The binder covers a patch of the 30S ribosome-binding factor RbfA, from a Chloroflexota bacterium, where a helix lies beside strands rich in charged side chains. It is an antibody Fv, with its heavy chain mostly facing the helix and its light chain the strands. All structures and outcomes here are computed rather than measured, and each effect comes from comparing how predicted interfaces are rated.

Target sequence: MMARRIQRVEKNLQRIIGQIIDEELNPPGLVSVMDVTCDSGLTQARVAVSVYTKTDDVNPAVDYLAAHVGFIRHELSIRAKMRRTPKIRFILDTSLEDGQSMIDYIADLTDSR

Starting design: VH: QVQLVQSGAEVKKPGSSVKVSCKASGYTFTSRLIHWVRQAPGQGLEWMGWISPYYGVTQYNEKFKGRVTITADKSTSTAYMELSSLRSEDTAVYYCAREEKGHFYWGQGTTVTVSS VL: DIQMTQSPSSLSASVGDRVTITCKASQNIKNDVAWYQQKPGKAPKSLISSASRLQSGVPSRFSGSGSGTDFTLTISSLQPEDFATYFCQQDFFYPFTFGQGTKVEIK

Predicted structure:
Amino acid sequence: MMARRIQRVEKNLQRIIGQIIDEELNPPGLVSVMDVTCDSGLTQARVAVSVYTKTDDVNPAVDYLAAHVGFIRHELSIRAKMRRTPKIRFILDTSLEDGQSMIDYIADLTDSR
Amino acid sequence: QVQLVQSGAEVKKPGSSVKVSCKASGYTFTSRLIHWVRQAPGQGLEWMGWISPYYGVTQYNEKFKGRVTITADKSTSTAYMELSSLRSEDTAVYYCAREEKGHFYWGQGTTVTVSS
Amino acid sequence: DIQMTQSPSSLSASVGDRVTITCKASQNIKNDVAWYQQKPGKAPKSLISSASRLQSGVPSRFSGSGSGTDFTLTISSLQPEDFATYFCQQDFFYPFTFGQGTKVEIK
């Protein structure tokens, strides 16, 4: 019961935070919100992101997001109609590094570069 | 070569403040978060907070909120940590660390001794 | 705050031994664990992030495993330069917290 309730909040935050980034922010690189995990009190949210950049340096995007947490929390309070928004921590999701091998594999099959 | 070089050891009296510097070289200073971590003698490590040098935004461990101030000077590629209202339990080695992909790259540490 | 409990607090081992150090989190932290090595008078050195991701330049005899609450650092064949204190750290939620350390000593 309580796990399902938290999971619904996590999925909703994932969607809304993704929308905020896409609509209101301009990070250096292509950012996707991969996962949101909240504590049981909904006081903190761990937000995993993937970042694609031409330079392979993804840290500027993560730093940009961390610096805009205040703006993101403000937008979140409005869009999710939350009286209290969780503290947000952005982390880099390393799944893209593993997925790069899959992207390369597909590209080799299609000869589409 | 990436380097973080910290200011020298300090001896302070209770109730005073200390400001430790951390000069970065060998990379673009504004491109990475700088963390501060301390270690009391014979003890484990304690995270104090971080700063984004580009944006000047900080996150603090609430244990130190109100006593710690982390700043950065882009023009000198130097981060600072100031701890006020010092107590004897603040005696520790203070480290700055650059974060990259979940790894810390540490400065050499600055010993701060608080004694009456 | 998330507490990280290491065991053992110290151990004695010989060169060539397999050494295992454990770290237990007070709640599920997925794989958000890093491991550090520290020698006396020196700053810590990063070994592993994300429970199992080896830092560049760290020897392959170091490995990490685990998820959820239970995490392990393994040194497959202990070398003279590996006698040090080892710390785990969680970076799942603020404040970030460290284990109290495991001292690995020569037997």

Numbering is sequential along each chain, with no antibody scheme. Binder residues are marked heavy or light, and unmarked residues belong to the target. Each variant is made from the baseline, the best design so far, and compared with it.

## Light 93 and its companions

What happens with heavy L to T at position 33 and V to L at 57, plus light K to N at 30 and F to A at 93?

The variant is a far poorer predicted binder and is dropped. It cannot be reliably placed on the target, so only the old contacts offer clues. Light K30 forms a salt bridge with D35, and light F93 lies against C38, D39, Q44 and R46. Asparagine lacks the charge and alanine the ring, so either loss may contribute.

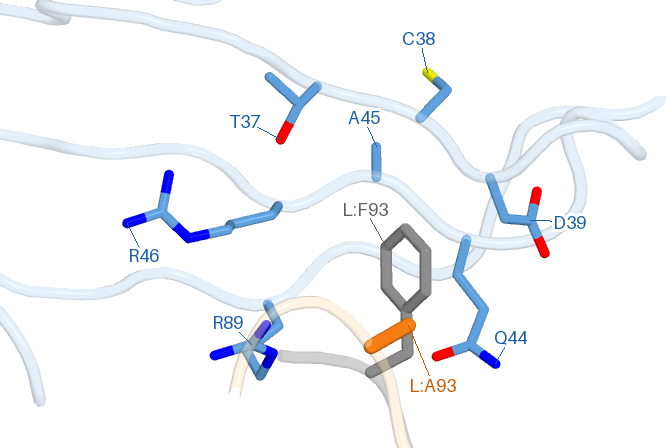
Light F to A at position 93 near C38, D39, Q44 and R46, with the old side chain gray, the new one orange and target residues blue. Here and below, any dashes link polar atoms that lie close in one sampled model; the text goes by what most predictions agree on, which may be fewer bonds.

## Four charged positions

Does it help to make heavy E to A at position 99 and K to G at 101, with light D to S at 32 and R to N at 53?

No, this is a poorer predicted binder, and the baseline stays. In CDR-L1, light S32 offers R46 a hydrogen bond in place of a salt bridge, while light N53 loses the bridge to E97. The binder shifts, and the bridge from light D91 to R89 also breaks. Reduced charge pairing overall is a plausible cause.

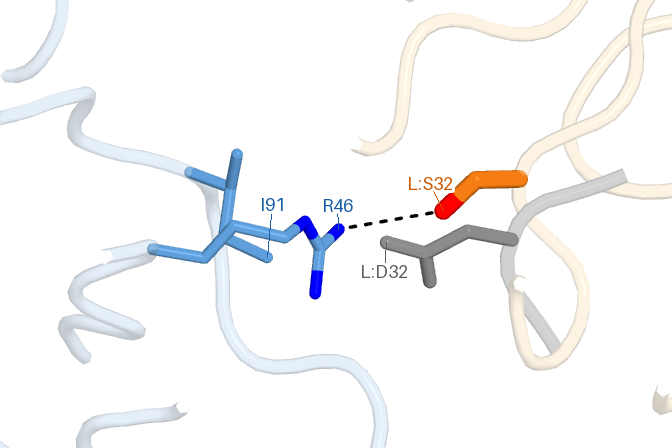
Light D to S at position 32, with target R46 and I91.

## A tyrosine in each chain

What about heavy R to Y at position 32 and E to N at 100, with light D to Y at 32?

Predicted binding is about the same, so nothing is kept. Heavy Y32 gives up a salt bridge to D57. Light Y32 loses its bridge too, but rests against R46 and hydrogen-bonds to it, which may compensate: aromatic rings often pair well with arginine.

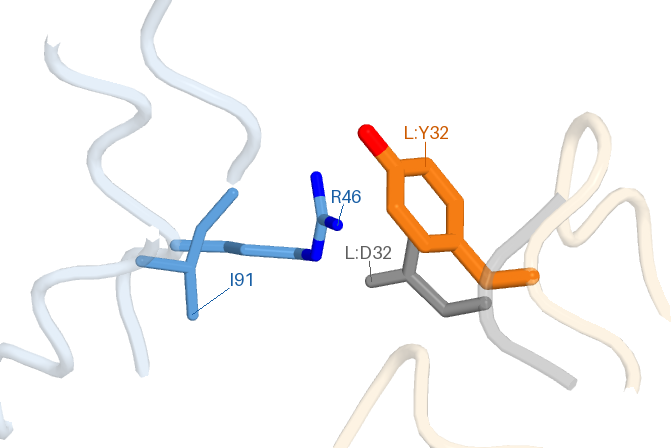
Light D to Y at position 32, beside target R46 and I91.

## Two serines and an isoleucine

How does the design respond to heavy T to S at position 30, with light D to S at 91 and F to I at 93?

It becomes a better predicted binder, and all three mutations enter the baseline. In CDR-L3, light S91 keeps only the backbone hydrogen bond to R89, and light I93 retains just the packing against Q44. Heavy S30 still grazes D63. These local changes do not explain the gain, though new contacts elsewhere might: heavy S31 with P60, heavy K101 with L92 and light K30 with R46.

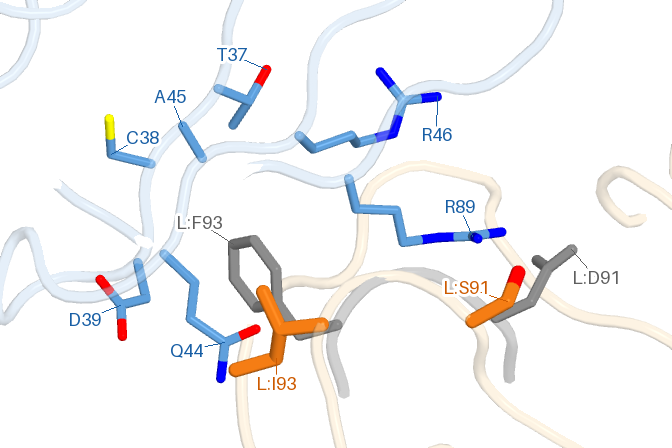
Light F to I at position 93 and D to S at 91, with target Q44, R46 and R89.

## CDR-H2 and the third loops

What follows from heavy Y to K at position 54, V to S at 57 and F to L at 104, plus light S to N at 91?

The result is a comparable predicted binder, and the baseline holds. Heavy S57 adds a hydrogen bond to the A67 backbone, and light N91 adds packing against R89, but heavy S31 leaves P60. Heavy positions 54 and 104 have little or no contact either way.

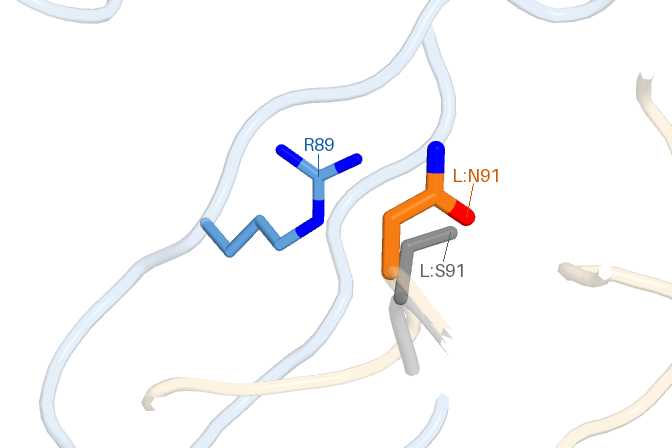
Light S to N at position 91, next to target R89.

## Within the light chain

Suppose the light chain takes R to I at position 53, I to F at 93 and Y to R at 94?

This makes a far poorer predicted binder, with no dependable placement, and it is discarded. In the baseline, light R53 touches T94, while light Y94 lies against R89 and bonds to Q44 through its backbone. An arginine there could repel R89, although that mutation is not tested alone.

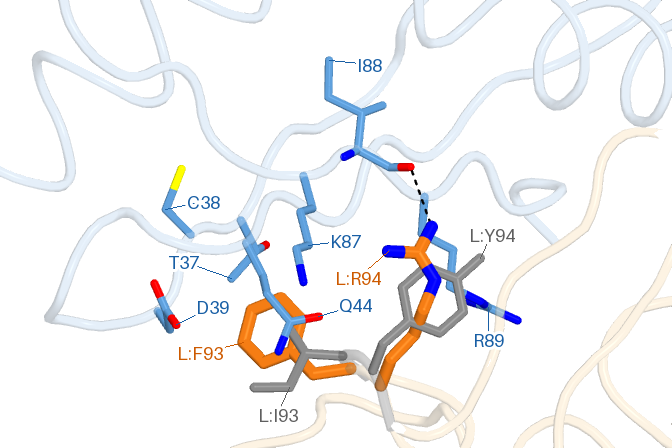
Light I to F at position 93 and Y to R at 94, with target D39, Q44, K87 and R89.

## Heavy 55 and the light loops

What if light I to F at position 93 comes instead with light R to K at 53, light F to M at 96 and heavy Y to D at 55?

The variant is a better predicted binder and becomes the baseline. Light F93 regains C38 and D39, while light K53 and M96 maintain contact with T94 and R89 respectively. Heavy Y55 lies along D63, Y64, A67 and H68, whereas the aspartate only brushes A67, G70 and F71.

The binder also shifts. Heavy W50 meets V69, heavy S52 bonds to the A67 backbone, and heavy R32 trades its D57 salt bridge for packing against D63. Removing the bulky tyrosine may let CDR-H2 settle differently on the helix, but no single mutation can take the credit.

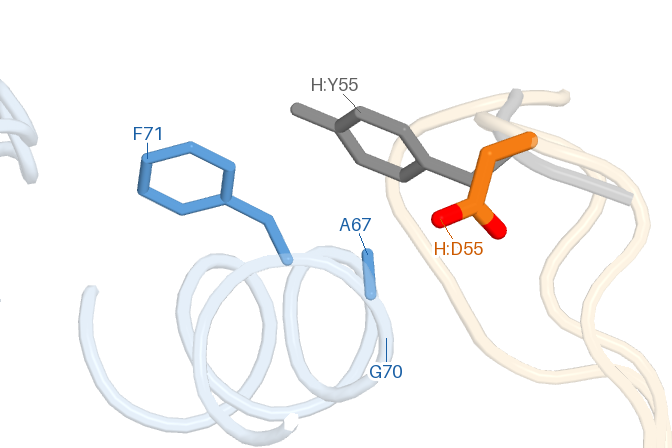
Heavy Y to D at position 55 near target A67, G70 and F71, with the old binder laid onto the new pose.

## One change per light loop

How do light K to T at position 30, K to Y at 53 and S to V at 91 fare?

They give a much poorer predicted binder and are left behind. Light T30 loses the D35 salt bridge and T37 packing, presumably lacking lysine's reach and charge. Light Y53 leaves T94, though light V91 keeps the backbone bond to R89. Heavy L33, W50 and S52 also lose helix contacts.

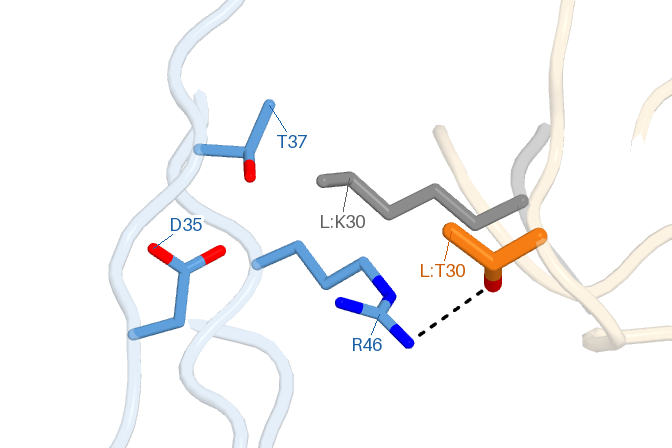
Light K to T at position 30, with target D35, T37 and R46.

## Basic heavy-chain residues

Is anything gained from heavy S to K at position 31, Y to R at 54 and K to R at 101?

Predicted binding is essentially unchanged, and the baseline remains. Heavy R54 preserves the H68 contact and adds a bond to the A67 backbone. Heavy R101 moves from P60 to V58 and V62, keeping its backbone bond to D63, and heavy K31 stays peripheral. An extra hydrogen bond need not improve an interface.

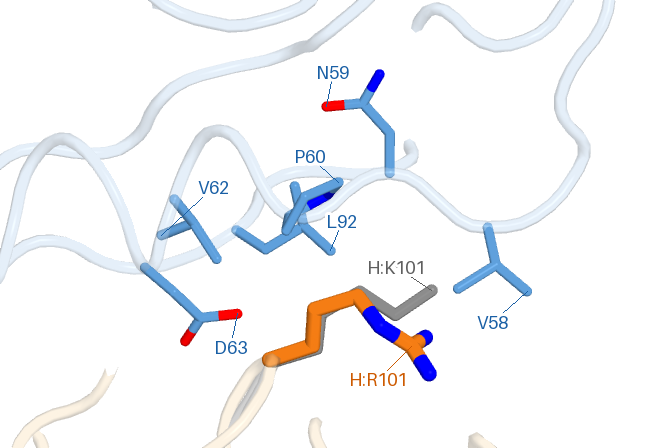
Heavy K to R at position 101, with target V58, P60, V62 and D63.

## CDR-H1 and CDR-L3

What comes of heavy R to D at position 32 and L to W at 33, with light F to W at 93 and Y to F at 94?

The design is a far poorer predicted binder, has no reliable placement and is set aside. Baseline heavy R32 bonds to N59 and the V58 backbone and rests on D63, which could repel an aspartate. The tryptophans may also crowd the spots where heavy L33 meets A66 and light F93 meets C38, D39 and Q44.

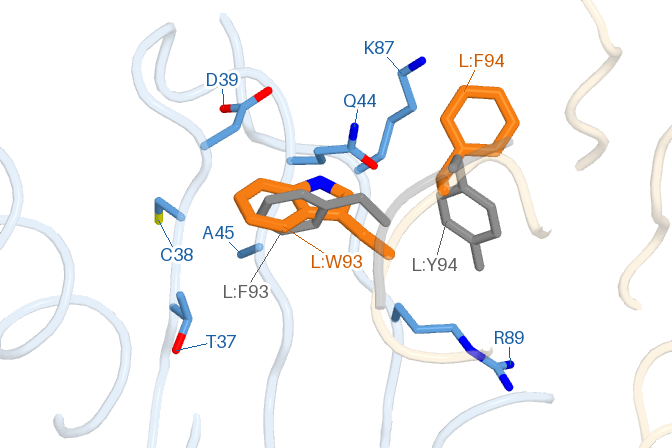
Light F to W at position 93 and Y to F at 94, laid onto the earlier pose near target D39, Q44, K87 and R89.

## Three polar replacements

Would heavy Y to H at position 54 and E to N at 100, plus light S to Q at 50, suit this surface?

Together they yield a much poorer predicted binder, so none is retained. Heavy H54 only skims H68, where tyrosine packs. Heavy N100 gains a hydrogen bond to N59, and light Q50 grazes I91, L92 and T94. Losses along the helix may outweigh these additions: heavy S52 against A67, heavy V57 against G70 and the heavy K101 backbone bond to D63.

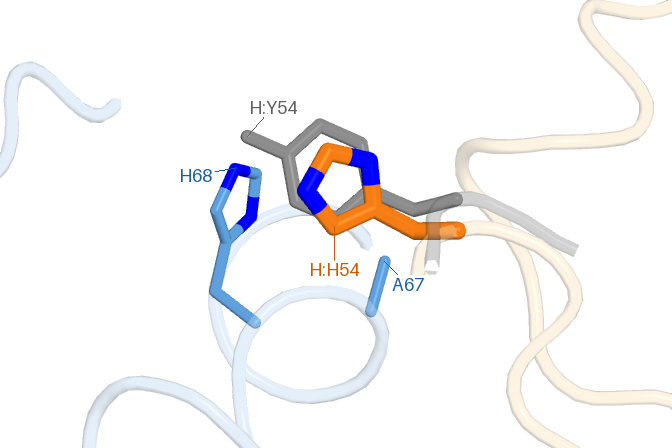
Heavy Y to H at position 54, beside target A67 and H68.

## Across the heavy loops

What is the effect of heavy S to Y at position 30, L to V at 33, S to A at 52 and K to Y at 101?

A far poorer predicted binder results, leaving the baseline in place. The shorter heavy V33 misses A66, and heavy A52 has no hydroxyl to offer the A67 backbone. Heavy Y30 finds no lasting partner. Heavy Y101 exchanges P60 and D63 for V62, apparently without making up the difference.

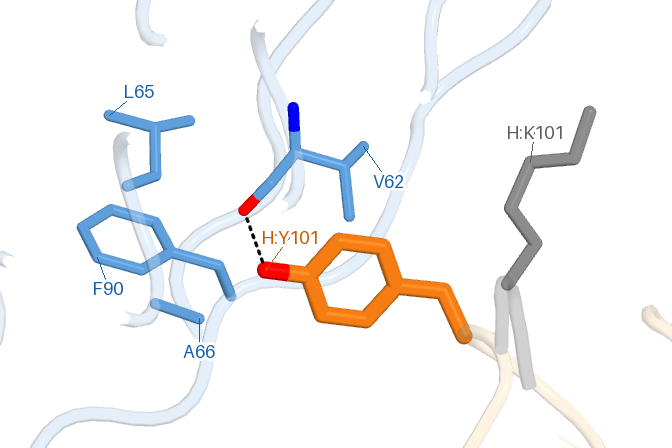
Heavy K to Y at position 101 near target V62, L65, A66 and F90, with the old binder laid onto the new pose.

## Branching and charge

How about heavy L to I at position 33 and E to K at 100, with light N to V at 31?

This is a far poorer predicted binder and is not adopted. Heavy E100 and light N31 have only glancing contacts in the baseline, while heavy L33 sits against A66. Altered branching or reversed charge could disturb the loops, but with no trustworthy placement the cause is unclear.

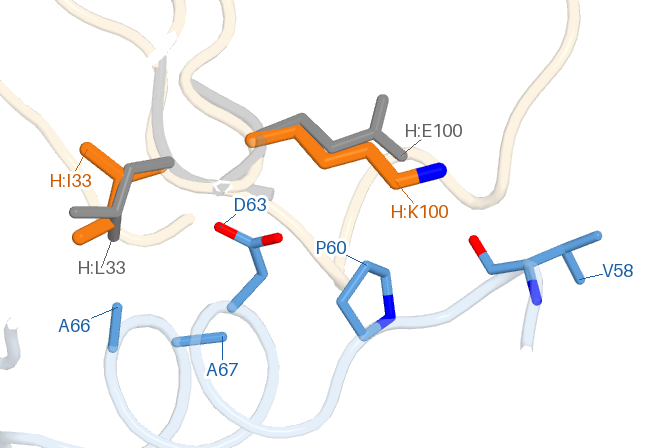
Heavy E to K at position 100 and L to I at 33, laid onto the earlier pose near target P60, D63 and A66.

## Aromatic substitutions

What do heavy W to F at position 50 and Q to W at 59, with light S to Y at 91, do?

They produce a much poorer predicted binder, and the baseline stands. On the strands, heavy W59 adds Q44 and light Y91 adds I91. On the helix, the smaller heavy F50 loses V69, and heavy R32, L33 and S52 lose contacts too. Extra strand packing seems not to replace the hold on the helix.

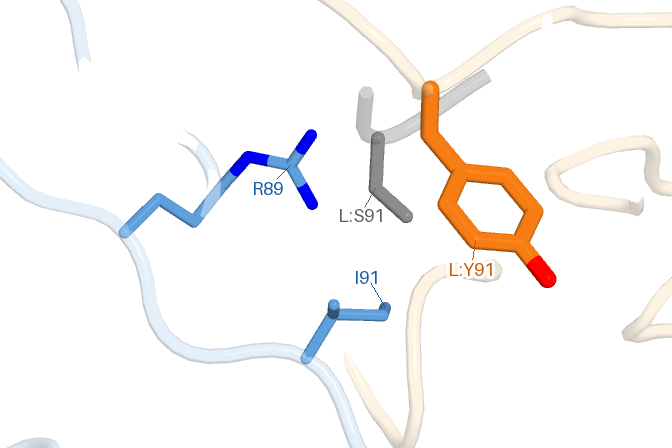
Light S to Y at position 91, with target R89 and I91.

## Hydrophobic heavy-chain residues

Can the heavy chain take S to L at position 31, R to F at 32, L to I at 33 and E to I at 100?

The combination is a far poorer predicted binder, with no credible placement, and is rejected. Phenylalanine cannot reproduce the hydrogen bonds from heavy R32 to V58 and N59, and greasy side chains probably match the polar N59 and D63 badly.

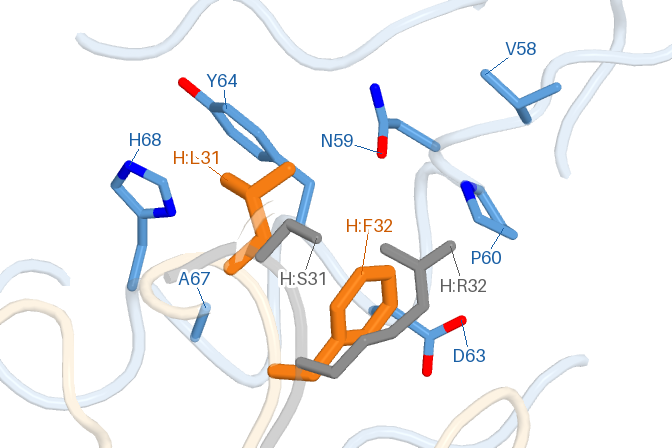
Heavy S to L at position 31 and R to F at 32, laid onto the earlier pose near target V58, N59, D63 and A67.

## What the predictions favor

The best design, a far better predicted binder than the start, carries heavy T to S at position 30 and Y to D at 55, with light R to K at 53, D to S at 91 and F to M at 96. Its interface is modelled with confidence.

Final design: VH: QVQLVQSGAEVKKPGSSVKVSCKASGYTFSSRLIHWVRQAPGQGLEWMGWISPYDGVTQYNEKFKGRVTITADKSTSTAYMELSSLRSEDTAVYYCAREEKGHFYWGQGTTVTVSS VL: DIQMTQSPSSLSASVGDRVTITCKASQNIKNDVAWYQQKPGKAPKSLISSASKLQSGVPSRFSGSGSGTDFTLTISSLQPEDFATYFCQQSFFYPMTFGQGTKVEIK

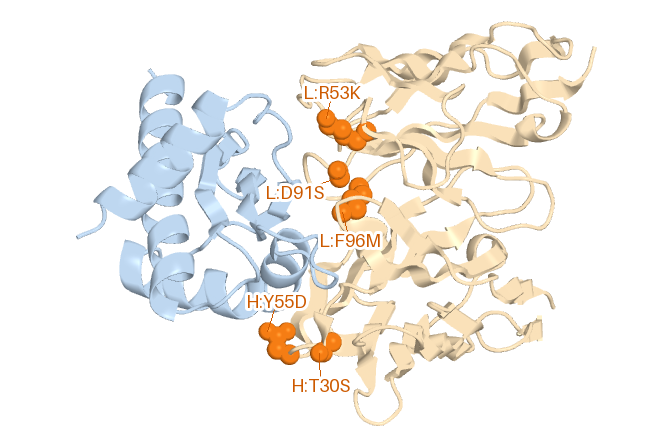
The final complex, with the target pale blue, the binder pale orange and side chains that differ from the start as orange spheres.

On the helix and adjoining loop, the predictions favor hydrophobic packing from heavy L33 on A66 and heavy W50 on V69, a small hydroxyl at heavy 52 for A67, and hydrogen bonds from heavy R32 and the heavy K101 backbone. Tyrosine or arginine at heavy 54 can cover H68.

On the strands, they favor a long positive side chain at light 30 for D35, aspartate or possibly tyrosine at light 32 for R46, and the rings of light F92, F93 and Y94, though isoleucine is tolerated at light 93. R89 pairs with heavy E99, rests against light M96 and bonds to the backbone of light 91, preferably a small polar residue.

The predictions argue against replacing heavy L33, removing the charge at light 30, putting arginine at light 94, or gaining strand contacts at the helix's expense. Because every mutation comes with others, each of these preferences remains an inference.